The starting design was a 63-residue minibinder against the bacterial chaperone DnaJ. Its first helix lay across target Phe13, Leu42, Phe67 and Pro68, while its second formed salt bridges with target Arg15 and Lys71. All structures and changes in binding described here were predicted by computation, and none was checked by experiment.

Target sequence: MYITFNINPDPNFERAGDDLKTKVTIDLYTAVLGGEVTVNTLDGSVNLKVKPGTQNGTTVRLKGKGFPVYKKDGHFGDLFATYDVKLPTDLTDKQKELFEQLKNS

Starting binder: MSPEELRRMYRFLRNFERNLERQLREAQGAPPERRERLRAELAEVRAEIAEVRAAMAEEERRS

Modelled complex:
Amino acid sequence: MYITFNINPDPNFERAGDDLKTKVTIDLYTAVLGGEVTVNTLDGSVNLKVKPGTQNGTTVRLKGKGFPVYKKDGHFGDLFATYDVKLPTDLTDKQKELFEQLKNS
Amino acid sequence: MSPEELRRMYRFLRNFERNLERQLREAQGAPPERRERLRAELAEVRAEIAEVRAAMAEEERRS
Repeated sequence: MYITFNINPDPNFERAGDDLKTKVTIDLYTAVLGGEVTVNTLDGSVNLKVKPGTQNGTTVRLKGKGFPVYKKDGHFGDLFATYDVKLPTDLTDKQKELFEQLKNS
Repeated sequence: MSPEELRRMYRFLRNFERNLERQLREAQGAPPERRERLRAELAEVRAEIAEVRAAMAEEERRS
């Protein structure tokens, strides 16, 4: 019997003045083939489209999802999300074979 | 600043406070510099929360 825990990990945020910075993990296949990723913000989430061939360290700007500017004008800074591409580490024999085929193509 | 804007700002700051507290728990094996930075940021956020809470209390007295 498998026990599945509901895991909803909060991202790490760093404050940069009025802006926030966070890392968004995407798998290798999403980075290479494209797809979508949901980015958590402090007040919810945003769904981002990932272009095929997205490089590790690519940063996207989420306007108005940063830190509030108290006492100035009620303005919010931006959230800067930087992709962290995760390489697979526990390959099956078949998966390893497929990667070898890609390497030699 | 309207009472609604103050409540929204308070919620945002409380969410950031919780995020920093979690980061500190996750950083128990991290270099001391990282932990000190997180503690300093948490202290600053808590001071901002206190300011917003005081502003909210003042708005309630005016209503």

## Mutant 1

The binder's arginine 22 went to isoleucine and glutamate 26 to methionine. Arg22 had formed a salt bridge with target Asp10 and hydrogen bonds along the Asp10–Asn12 loop; Glu26 only grazed target Asn12. The mutant was predicted to bind far worse and had no reliable pose. Isoleucine's inability to make those polar contacts was a likely cause.

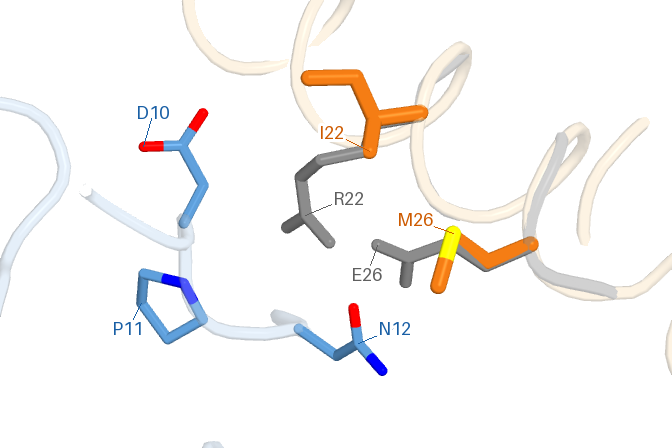
Arginine 22 to isoleucine and glutamate 26 to methionine, overlaid on the earlier pose, with old side chains gray, new ones orange and target Asp10, Pro11 and Asn12 blue. Throughout, dashed lines are the polar contacts of just the one model drawn; the text goes by what most predictions agree on, which may be fewer bonds.

## Mutant 2

Arginine 11 to methionine accompanied phenylalanine 16 to leucine. Arg11 had brushed target Asp43, whereas Phe16 sat among target Phe13, Arg15, Leu20, Leu42 and Phe67. Predicted binding weakened greatly, with no dependable placement. Leucine may have underfilled that pocket.

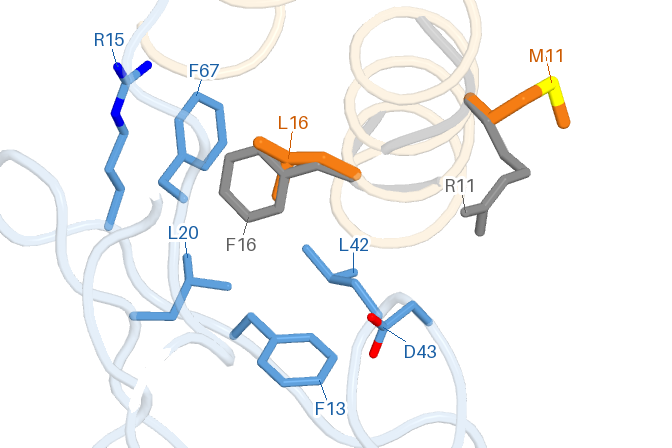
Arginine 11 to methionine and phenylalanine 16 to leucine, overlaid near target Phe13, Asp43 and Phe67.

## Mutant 3

Methionine 9 to isoleucine came with phenylalanine 12 to tyrosine. Met9 had rested on target Pro68 and Tyr70, and Phe12 against target Leu42, Asp43, Gly66, Pro68 and Phe76. Binding was predicted to stay about the same. The packing survived, and Tyr12 added hydrogen bonds to the target backbone at Lys65 and Gly66, without evident benefit.

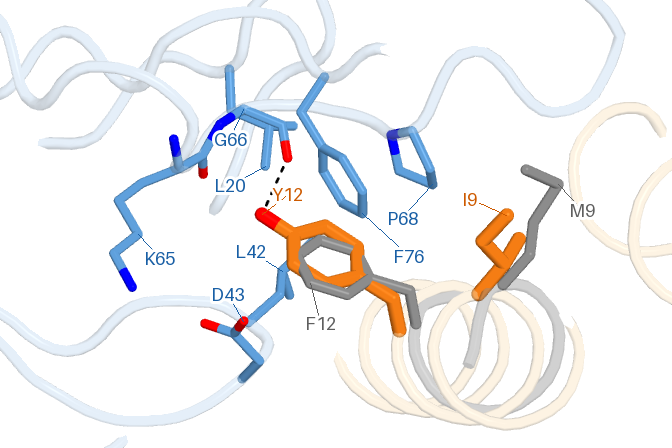
Methionine 9 to isoleucine and phenylalanine 12 to tyrosine, with target Lys65, Gly66 and Pro68.

## Mutant 4

Glutamate 4 to arginine and glutamine 28 to arginine replaced residues without lasting target contacts. Predicted binding hardly moved, probably because neither arginine engaged the target either.

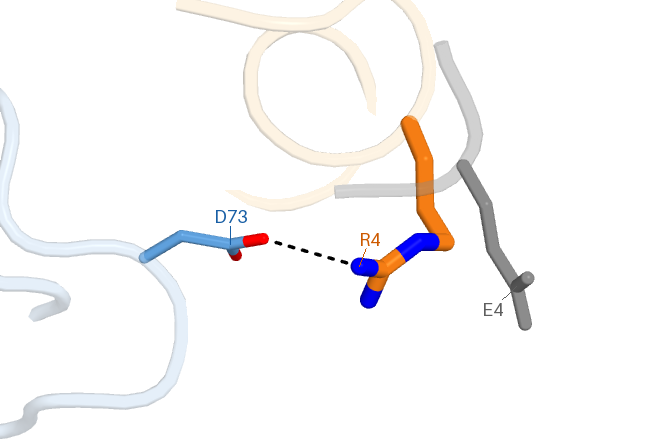
Glutamate 4 to arginine, with target Asp73.

## Mutant 5

The substitutions were arginine 8 to phenylalanine and asparagine 19 to valine. Arg8 had leaned on target Phe76, and Asn19 hydrogen-bonded to the target backbone at Pro11 and Phe13. The pair was predicted to weaken binding severely, leaving the pose uncertain. Valine's side chain cannot form those bonds, though either substitution could have been responsible.

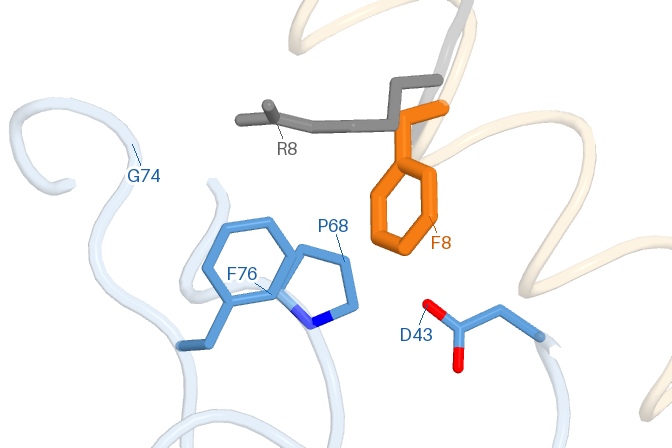
Arginine 8 to phenylalanine, with target Asp43 and Phe76.

## Mutant 6

Arginine 8 to tyrosine, beside target Phe76, was combined with glutamate 48 to glutamine, at a salt bridge to target Arg15. This mutant was predicted to bind much worse and could not be placed reliably. Losing either charge might have mattered.

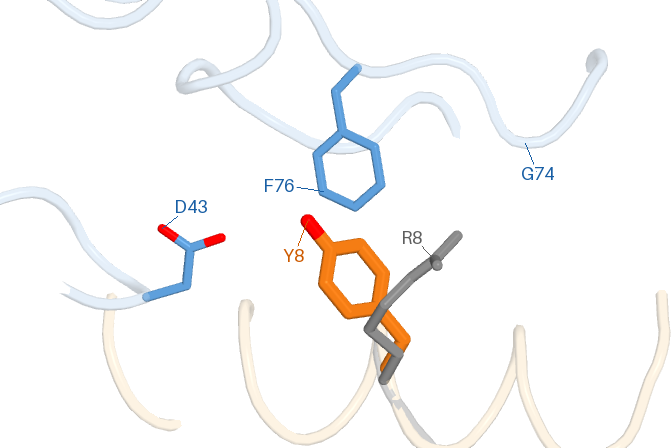
Arginine 8 to tyrosine, overlaid near target Asp43 and Phe76.

## Mutant 7

Methionine 9 to phenylalanine, against target Pro68 and Tyr70, joined phenylalanine 16 to leucine in the pocket by target Phe13. Predicted binding fell sharply, and no convincing pose emerged. Leu16, shared with mutant 2, was the natural suspect. The starting design remained the incumbent.

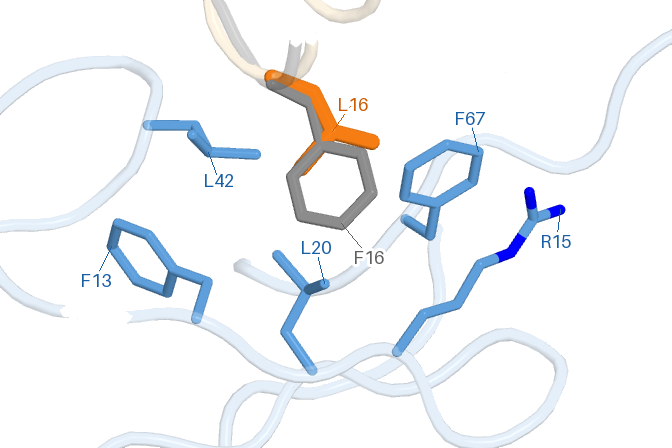
Phenylalanine 16 to leucine, overlaid near target Phe13, Leu42 and Phe67.

## Mutant 8

Phenylalanine 12 to histidine and phenylalanine 16 to tyrosine altered the rings on either side of target Leu42. The mutant was predicted to bind better and became the incumbent. His12 gained target Phe67 but lost Gly66 and Phe76. Tyr16 kept its packing, except on target Leu20, and hydrogen-bonded to the backbone of target Arg15. An added hydroxyl anchoring the ring plausibly helped.

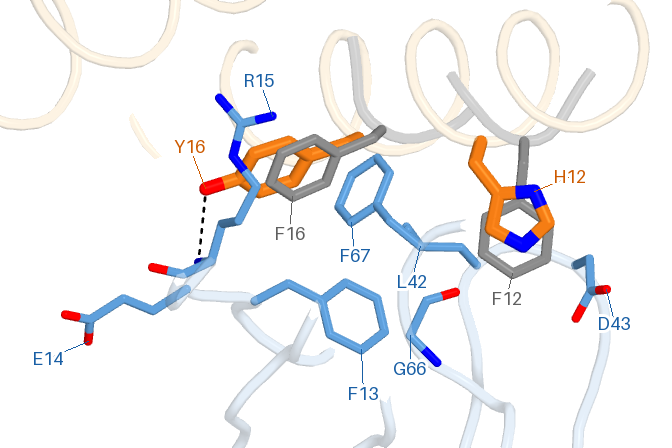
Phenylalanine 12 to histidine and phenylalanine 16 to tyrosine, with target Arg15, Leu42 and Phe67.

## Mutant 9

Tyrosine 16 to phenylalanine and glutamate 48 to methionine changed residues that held target Arg15 by its backbone and side chain, respectively. They were predicted to weaken binding. Phe16 regained target Leu20 and Met48 found target Phe67, but the hydrogen bond and salt bridge vanished. The new packing apparently did not compensate.

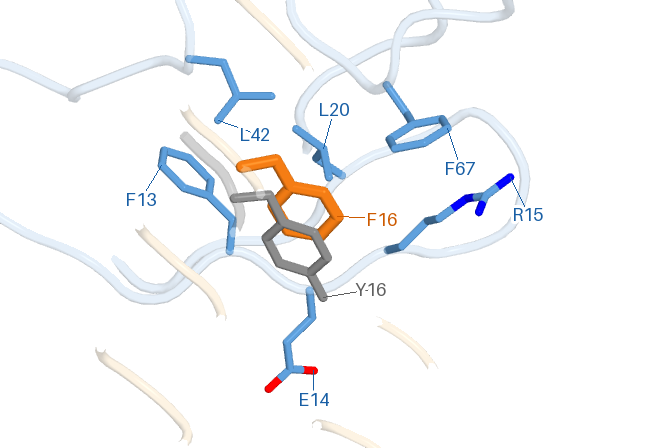
Tyrosine 16 to phenylalanine, with target Arg15, Leu20 and Phe67.

## Mutant 10

Histidine 12 to isoleucine was paired with leucine 13 to tyrosine. His12 had touched target Leu42, Asp43, Phe67 and Pro68, and Leu13 only target Phe67. The combination was predicted to strengthen binding and took over as incumbent, retaining Tyr16. Ile12 traded target Phe67 for Phe76. Tyr13 packed on target Phe67 and Pro68 and hydrogen-bonded to the backbone at Pro68 and Tyr70, while the binder's Met9 and Glu51 settled against target Tyr70. Both substitutions seemed suited to this largely nonpolar patch with accessible backbone, but their contributions were not separated.

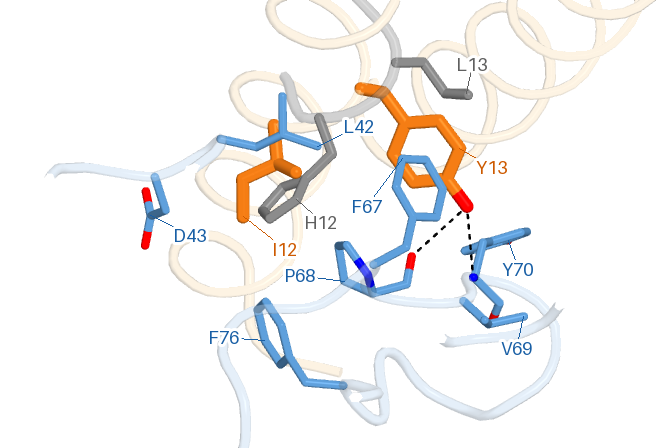
Histidine 12 to isoleucine and leucine 13 to tyrosine, with target Phe67, Pro68, Tyr70 and Phe76.

## Mutant 11

Tyrosine 16 to phenylalanine and asparagine 19 to serine replaced residues bonded to the target backbone at Arg15 and at Pro11 and Phe13, respectively. Binding was predicted to be far worse. The bond to target Arg15 disappeared, and the shorter Ser19 reached only target Phe13. The binder's Tyr13 and Glu41 also lost polar contacts, suggesting a wider loosening.

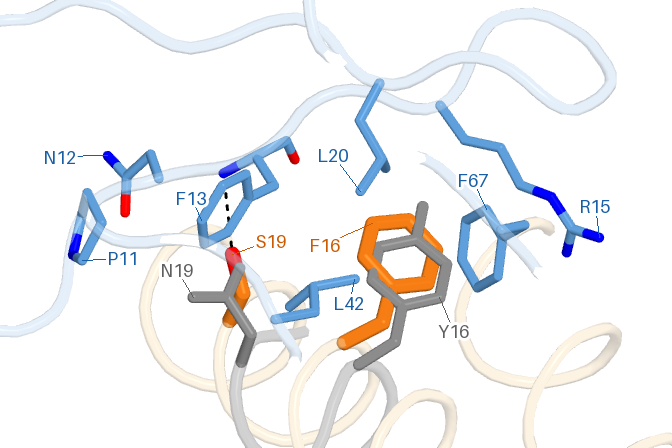
Tyrosine 16 to phenylalanine and asparagine 19 to serine, with target Pro11, Phe13 and Arg15.

## Mutant 12

Asparagine 15 to histidine came with glutamate 51 to asparagine. Asn15 had bonded to the backbone of target Leu42, and Glu51 lay on target Tyr70. Predicted binding was essentially unchanged, and the incumbent stayed. Both contacts persisted, which may explain the tolerance; a new hydrogen bond from His15 to target Asp10 brought no apparent gain.

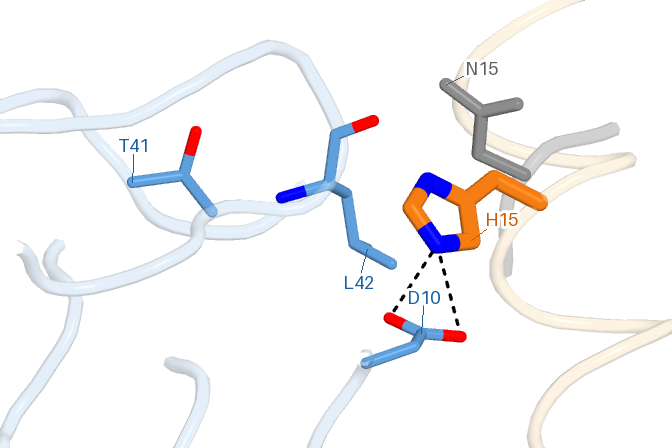
Asparagine 15 to histidine, with target Asp10 and Leu42.

## Mutant 13

Arginine 11 to lysine and glutamate 44 to serine affected residues that skimmed target Asp43 and Arg15, respectively. The mutant was predicted to bind about as well as the incumbent. Lys11 made no persistent contact and Ser44 stayed marginal, so presumably little was at stake.

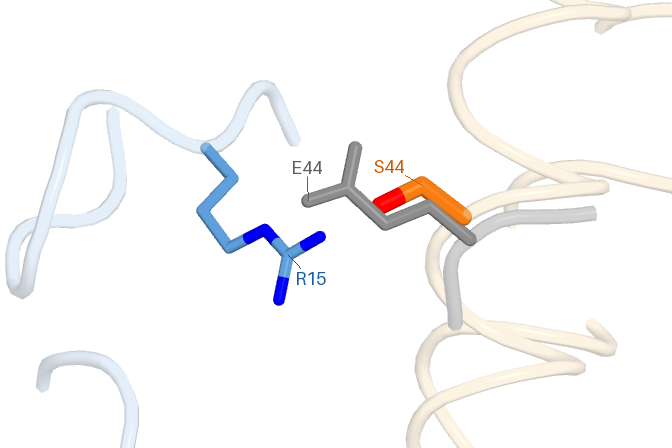
Glutamate 44 to serine, with target Arg15.

## Mutant 14

Asparagine 19 to serine, facing target Pro11 and Phe13, accompanied valine 52 to arginine, against target Tyr70. These were predicted to weaken binding greatly. Ser19 again missed target Pro11, Arg52 left target Tyr70, and the binder's Tyr13 lost its backbone hydrogen bonds. Both ends of the interface seemed to suffer.

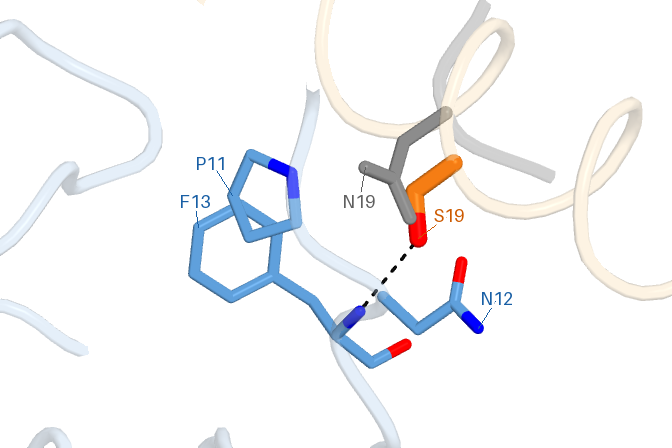
Asparagine 19 to serine, with target Pro11, Asn12 and Phe13.

## Mutant 15

Arginine 8 went to leucine and valine 45 to alanine. In the incumbent, Arg8 packed on target Phe76 and formed a salt bridge with Asp43; Val45 scarcely met target Arg15. The mutant was predicted to bind much worse, without a trustworthy pose. As in mutants 5 and 6, removing Arg8's charge was a plausible but unisolated cause.

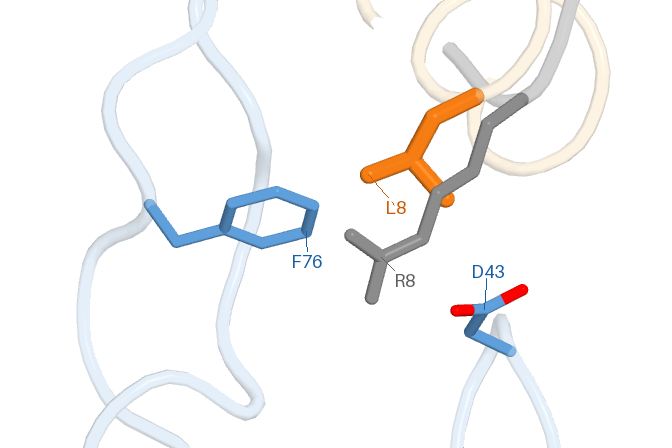
Arginine 8 to leucine, overlaid near target Asp43 and Phe76.

## Mutant 16

Tyrosine 16 to isoleucine and arginine 22 to threonine changed the ring beside target Arg15 and the side chain bonded to the target's Asp10–Asn12 loop. Predicted binding dropped steeply, and the pose was unresolved. Both replacements probably lacked the reach for those contacts.

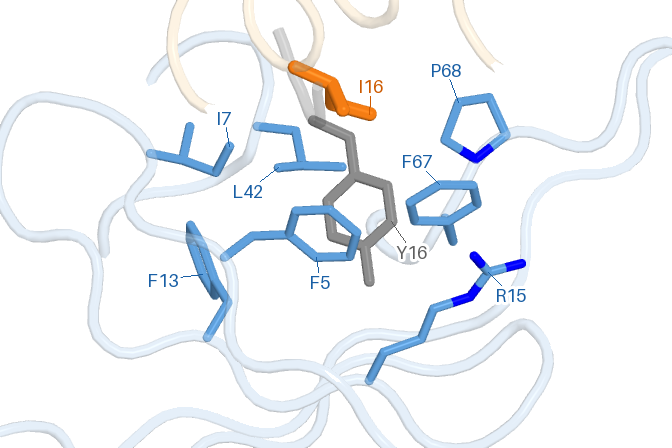
Tyrosine 16 to isoleucine, with target Phe13, Arg15, Leu42 and Phe67.

## What the target wants

Mutant 10 was the best design overall. Carrying Ile12, Tyr13 and Tyr16, it had a confidently modelled interface and was predicted to bind far better than the start.

Final binder: MSPEELRRMYRIYRNYERNLERQLREAQGAPPERRERLRAELAEVRAEIAEVRAAMAEEERRS

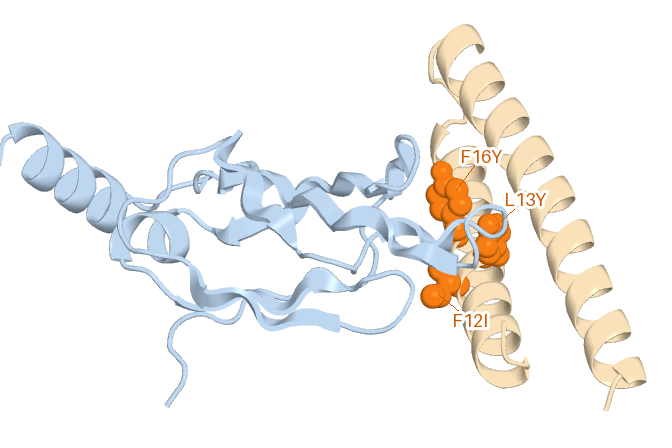
The final complex, with the target pale blue, the binder pale orange and side chains differing from the start as orange spheres.

The predictions favored tyrosines at binder positions 13 and 16, packing around target Phe67 while hydrogen-bonding to the target backbone. Position 12 accepted several bulky side chains, with isoleucine in the best design. Around this core they favored Arg8 by target Asp43 and Phe76, Asn19 and Arg22 along the target's Asp10–Phe13 stretch, Glu48 against target Arg15, and perhaps a small hydrophobic residue at 52 against target Tyr70.

Because substitutions came in pairs, these preferences are inferences. Binder positions 4, 11, 15, 28, 44 and 51 tolerated some change. The predictions argued against aliphatic residues at 16, shorter or nonpolar side chains at 19 and 22, and removing the charge at 8 or 48.